# Side-chain replacements in a nanobody against a RelE/ParE family toxin

Our target was a type II toxin-antitoxin system RelE/ParE family toxin from Alphaproteobacteria.

Target sequence: MKRTVRLTQTARRDLLRLEDFLAEKSPEAANRAMNALSGALLSLGEHAERGRPAQEPGLRQINVPFGNSGYVIRYRIGPSAVVVTRVKHARER

Starting nanobody, numbered sequentially rather than by an antibody scheme: EVQLVESGGGLVKPGGSLRLSCAASGFTFEDYNMAWFRQAPGKEREFVSAIYRDGSINYVDSVKGRFTISRDNAKNSLYLQMNSLRAEDTAVYYCAAAFFAVPSPGTVVYWGQGTLVTVSS

Every structure and outcome here was predicted by computation, and none was measured.

## 1. Asp31Arg

We began in the nanobody's CDR1 with Asp31Arg, which was predicted to be deleterious. Asp31 had formed a salt bridge with the target's Arg12, and the variant could not be placed reliably on the toxin. Reversing the charge probably turned an attraction into a repulsion, and we kept the starting design.

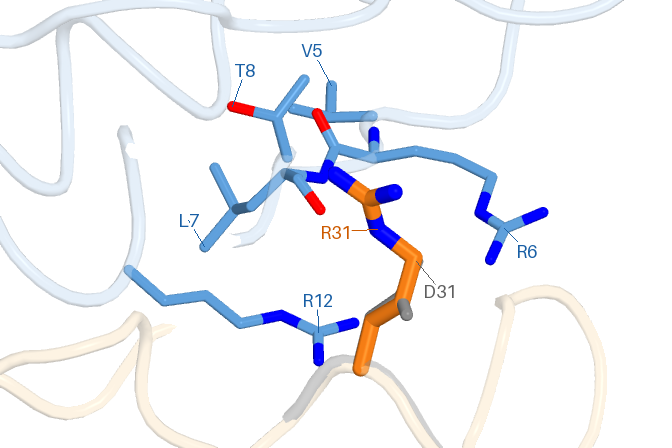
Asp31Arg overlaid on the earlier pose, with the old side chain in gray, the new one in orange, and target residues including Arg6 and Arg12 in blue. These views use one predicted model apiece and draw its polar contacts as dashes; the discussion ignores those that don't recur across predictions.

## 2. Phe100Arg

In CDR3, Phe100Arg gave a poorer predicted binder. The ring had rested against the target's Leu15, Glu19, Met34 and Leu37, a mostly hydrophobic patch. You might imagine arginine pairing with Glu19, but no convincing complex emerged, perhaps because burying a charge there cost too much.

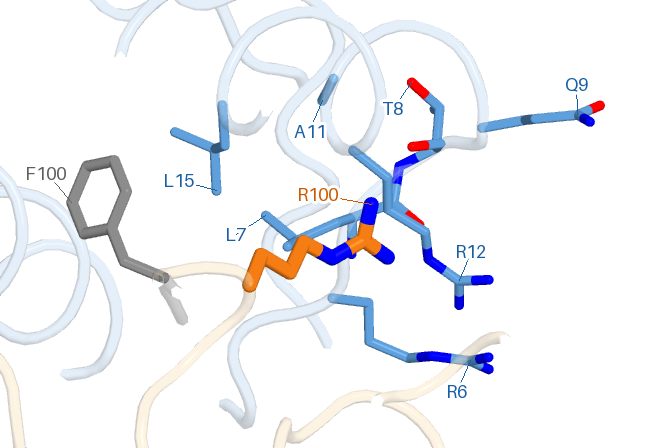
Phe100Arg overlaid on the earlier pose, with target residues including Leu7, Arg12 and Leu15.

## 3. Val109Ala

The Val109Ala variant was less likely to bind, by the model. This CDR3 valine had leaned on the toxin's Leu42, and with alanine the binding mode became uncertain. Trimming the side chain presumably removed useful hydrophobic contact.

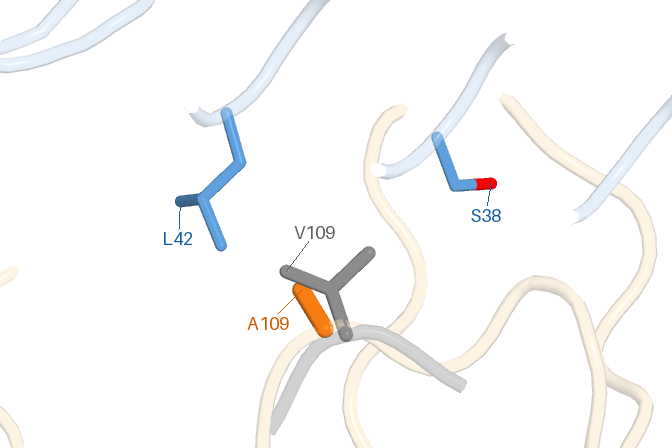
Val109Ala superimposed on the earlier pose, with target Ser38 and Leu42.

## 4. Ser104Leu and Val109Tyr

Together, Ser104Leu and Val109Tyr were computed to be unfavorable. In CDR3, Ser104 had hydrogen-bonded to the target's Asn31, which a leucine side chain cannot do, and tyrosine may have been too bulky for valine's place against Leu42. The complex was poorly defined, and either replacement could have been responsible.

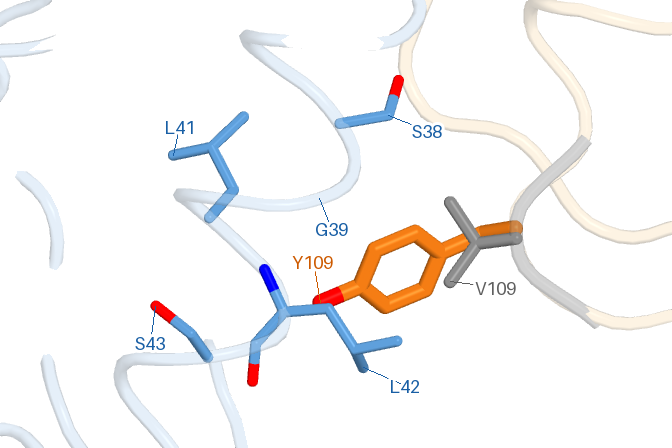
Val109Tyr overlaid on the earlier pose, with target residues including Ser38, Leu41 and Leu42.

## 5. Asp31Asn and Tyr110Phe

With Asp31Asn and Tyr110Phe, the nanobody was expected to be a weaker binder. One replacement removed the charge that had paired with the target's Arg12, while the other took the hydroxyl off a CDR3 ring lying against the target's Leu42. Losing the salt bridge would fit our first variant, but with two changes and no dependable structure, that remained an inference.

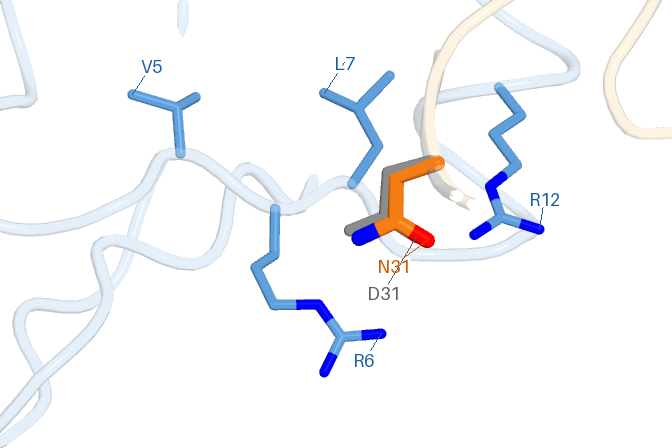
Asp31Asn superimposed on the earlier pose, with target Val5, Arg6, Leu7 and Arg12.

## 6. Thr107Asp

Next came Thr107Asp in CDR3, and it was predicted to be deleterious. Threonine had packed against the toxin's Met34 and made a backbone hydrogen bond to its Asn35. The variant found no clear placement, possibly because a carboxylate is a poor neighbor for methionine.

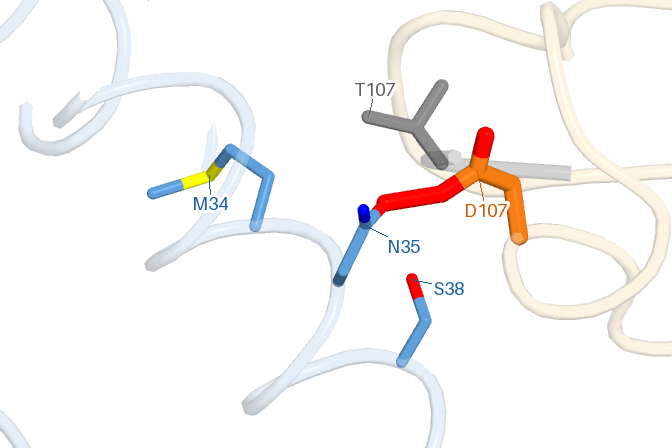
Thr107Asp with target Met34, Asn35 and Ser38.

## 7. Phe100Val and Ala101Met

Combining Phe100Val with Ala101Met produced a poorer predicted binder. Valine probably could not cover the target patch around Leu15 and Leu37 as the ring had. Ala101 had bonded to the target's Glu19 through its backbone, so a longer side chain offered no obvious gain. The resulting geometry was uncertain, and we could not separate the two effects.

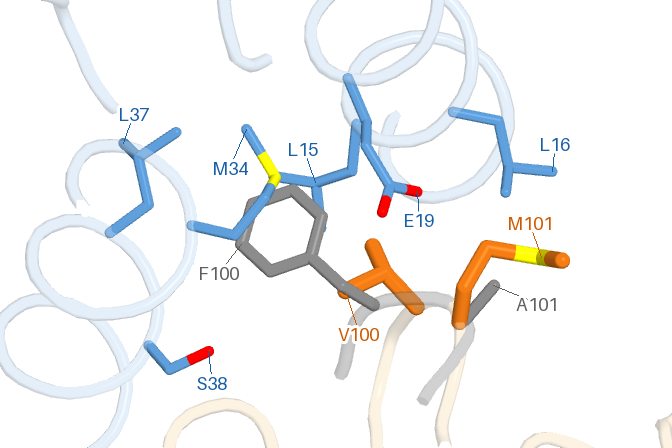
Phe100Val and Ala101Met with target residues including Leu15, Glu19, Met34 and Leu37.

## 8. Thr107Leu and Val109Tyr

The pair Thr107Leu and Val109Tyr was computed to be unfavorable. Two compact side chains had met the toxin's Met34 and Leu42, and enlarging both left no trustworthy complex. Crowding was a plausible reason, though neither replacement was tested alone.

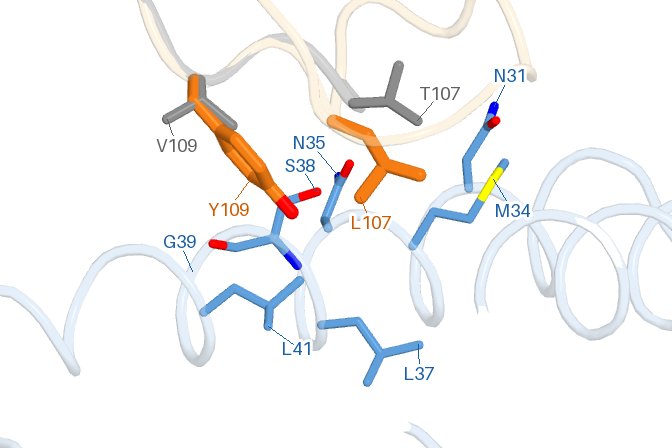
Thr107Leu and Val109Tyr overlaid on the earlier pose, with target residues including Met34, Asn35 and Ser38.

## 9. Tyr32Val

Back in CDR1, Tyr32Val made the nanobody less likely to bind, by the model. Tyr32 had only grazed the target's Val5, which hardly explained why the variant lacked a settled pose. Perhaps the ring supported the nanobody's own loops. The starting sequence remained the best design so far.

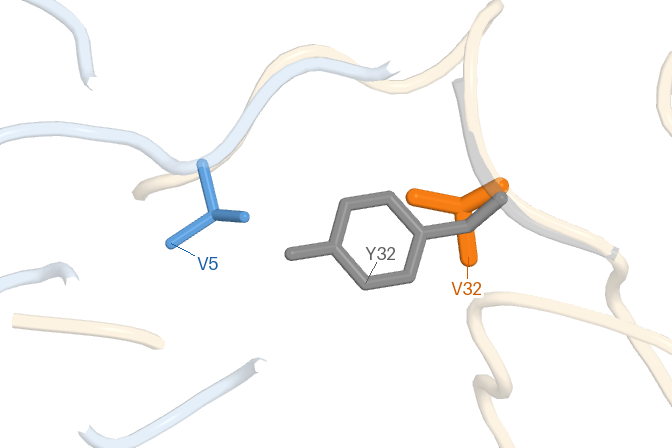
Tyr32Val superimposed on the earlier pose, with target Val5.

## 10. Tyr52Ser and Thr107Asn

With Tyr52Ser and Thr107Asn, the nanobody was expected to be a much stronger binder. Position 52, in CDR2, had no consistent target contact before or after. Asn107 kept threonine's contacts with the toxin's Met34 and Asn35, and added a side-chain hydrogen bond to Asn35 and a backbone one to Ser38. Nearby, the nanobody's Phe99 gained packing against Ser38, and the backbone of its Val102 bonded to the target's Glu19.

A small, neutral amide seemed well suited to this partly polar stretch of helix, although Ser52 may have helped indirectly. We carried both replacements forward.

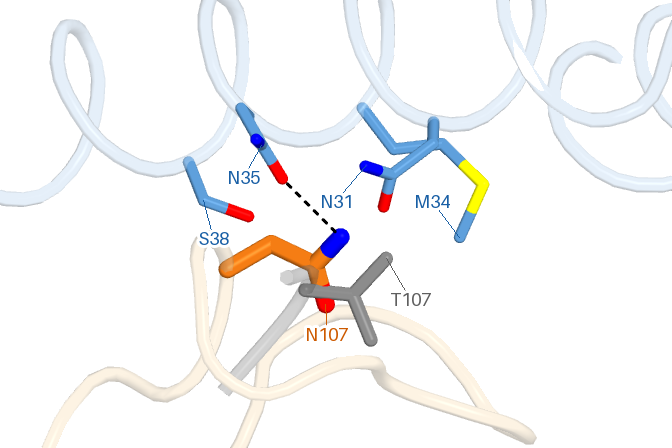
Thr107Asn with target Asn31, Met34, Asn35 and Ser38.

## 11. Asn107Gln

On that background, Asn107Gln was predicted to be strongly deleterious. Asparagine had engaged the target's Met34, Asn35 and Ser38, whereas glutamine gave no reliable arrangement. Since the two differ by just one methylene, the amide's exact reach apparently mattered, and we kept Asn107.

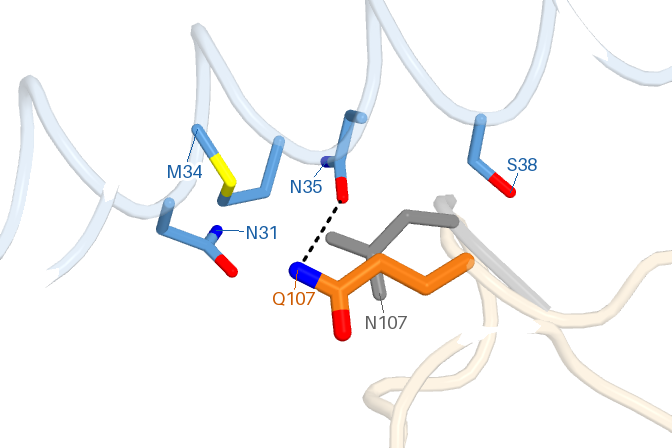
Asn107Gln with target Asn31, Met34, Asn35 and Ser38.

## 12. Asn58Lys

In CDR2, Asn58Lys gave a better predicted binder. Neither residue made lasting contact with the toxin, so the contacts did not explain the gain. This variant became the best design so far.

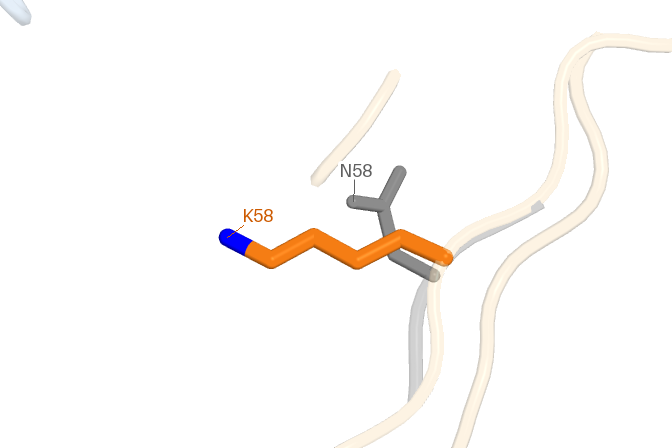
Asn58Lys, with no target residue close enough to be drawn.

## 13. Phe99Tyr and Asn107Tyr

Together, Phe99Tyr and Asn107Tyr were computed to be highly unfavorable. Phe99 had nestled among the target's Val5, Leu7, Ser38, Leu41 and Leu42. Tyrosine retained only Ser38 and Leu41, suggesting that its hydroxyl fitted this greasy site badly. Tyr107 reached the target's Asn31, but lost the side-chain hydrogen bond to Asn35 and the backbone bond to Ser38. Either replacement could have done the damage, and we kept neither.

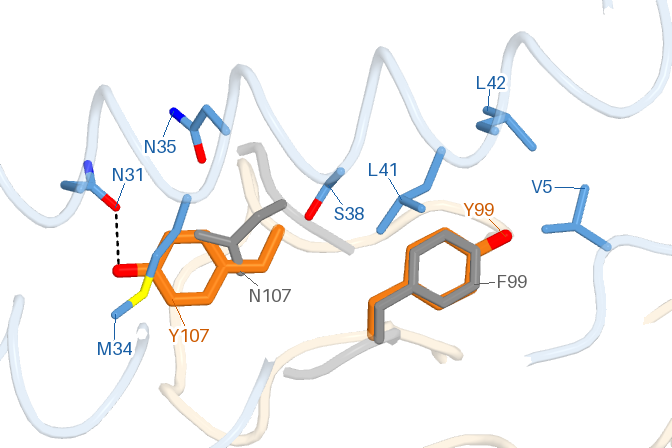
Phe99Tyr and Asn107Tyr with target residues including Val5, Asn31, Asn35 and Leu41.

## 14. Gly106Ser and Asn107Glu

The variant with Gly106Ser and Asn107Glu was far less likely to bind, by the model. Position 106 merely brushed the toxin's Asn35 either way. Glu107 still lay against Met34 and Asn35, but without asparagine's hydrogen bonds. The nanobody's Phe99 also lost the target's Leu7, and Ser104 lost its bond to Asn31. The longer, charged side chain or the loss of a flexible glycine may have shifted CDR3.

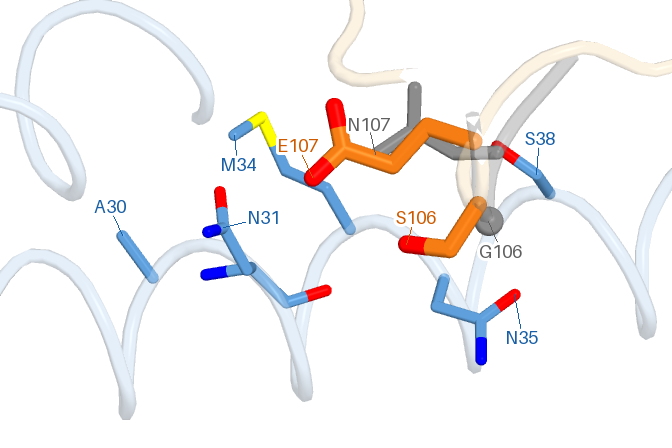
Gly106Ser and Asn107Glu with target residues including Asn31, Met34, Asn35 and Ser38.

## 15. Arg53Ser

Returning to CDR2, Arg53Ser was predicted to be beneficial. Arg53 had pressed against the target's Arg12, bringing two positive charges together, whereas serine hydrogen-bonded to it. CDR1 gained contacts too: Glu30 formed a salt bridge with the target's Arg6, while Asp31 packed against that arginine and bonded to the backbone of Leu7. Relieving the repulsion probably let these loops settle, and we carried Ser53 forward.

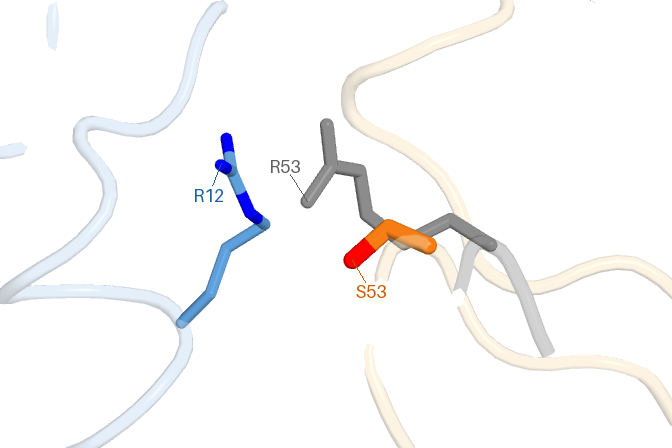
Arg53Ser with target Arg12.

## 16. Thr28Val

In CDR1, Thr28Val was predicted to be neutral. Both side chains rested on the toxin's Arg6, and given their similar shapes, the hydroxyl seemed to matter little. The best design so far kept its threonine.

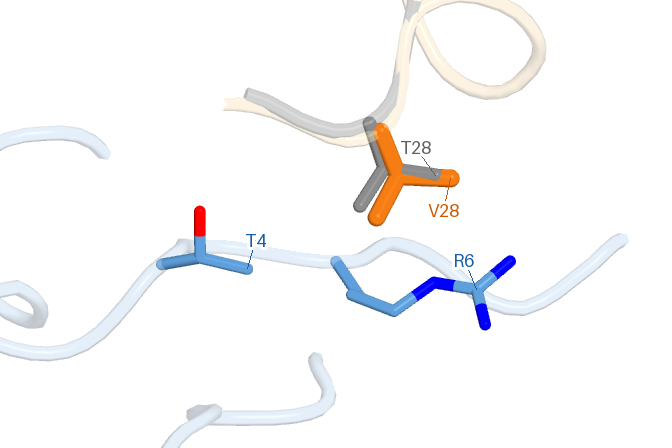
Thr28Val with target Thr4 and Arg6.

## The resulting design and what the predictions favored

The best design overall carried Tyr52Ser, Arg53Ser, Asn58Lys and Thr107Asn, and was expected to be a much stronger binder than the start.

Final sequence: EVQLVESGGGLVKPGGSLRLSCAASGFTFEDYNMAWFRQAPGKEREFVSAISSDGSIKYVDSVKGRFTISRDNAKNSLYLQMNSLRAEDTAVYYCAAAFFAVPSPGNVVYWGQGTLVTVSS

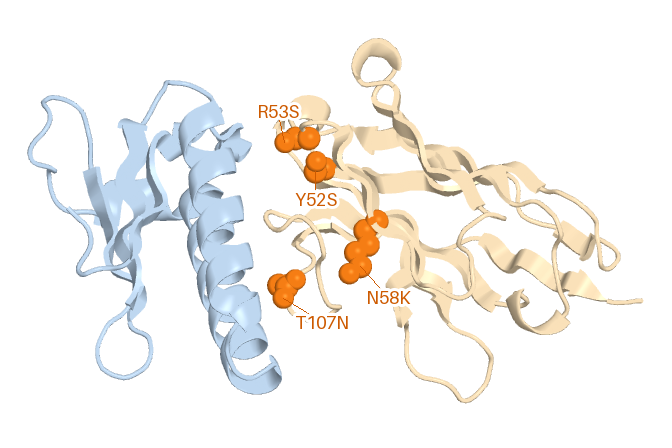
The whole final complex, with the target in pale blue, the nanobody in pale orange, and side chains that differ from the start as orange spheres.

So what did this toxin want from a binder? On its hydrophobic surface, the predictions favored phenylalanines at CDR3 positions 99 and 100, with Tyr110 against the target's Leu42. Hydrogen bonds surrounded that core, from the nanobody's backbone at 101 and 102 to Glu19, from Ser104 to Asn31, and from Asn107 to Asn35 and Ser38. At 107, a short, neutral amide fared best.

Facing the target's Arg6 and Arg12, the favored design offered acidic residues at 30 and 31 and a small polar one at 53. The predictions also favored keeping Tyr32, which in the end bonded to the backbone of the target's Val5, and Val109. They preferred lysine at 58 for no evident reason, and accepted threonine or valine at 28.

They argued against positive charge near the target's Arg12, arginine at 100, alanine at 109, and an acidic or longer side chain at 107. Tyrosine at 99 or 109 and valine at 100 also looked best avoided, although that evidence came only from paired replacements.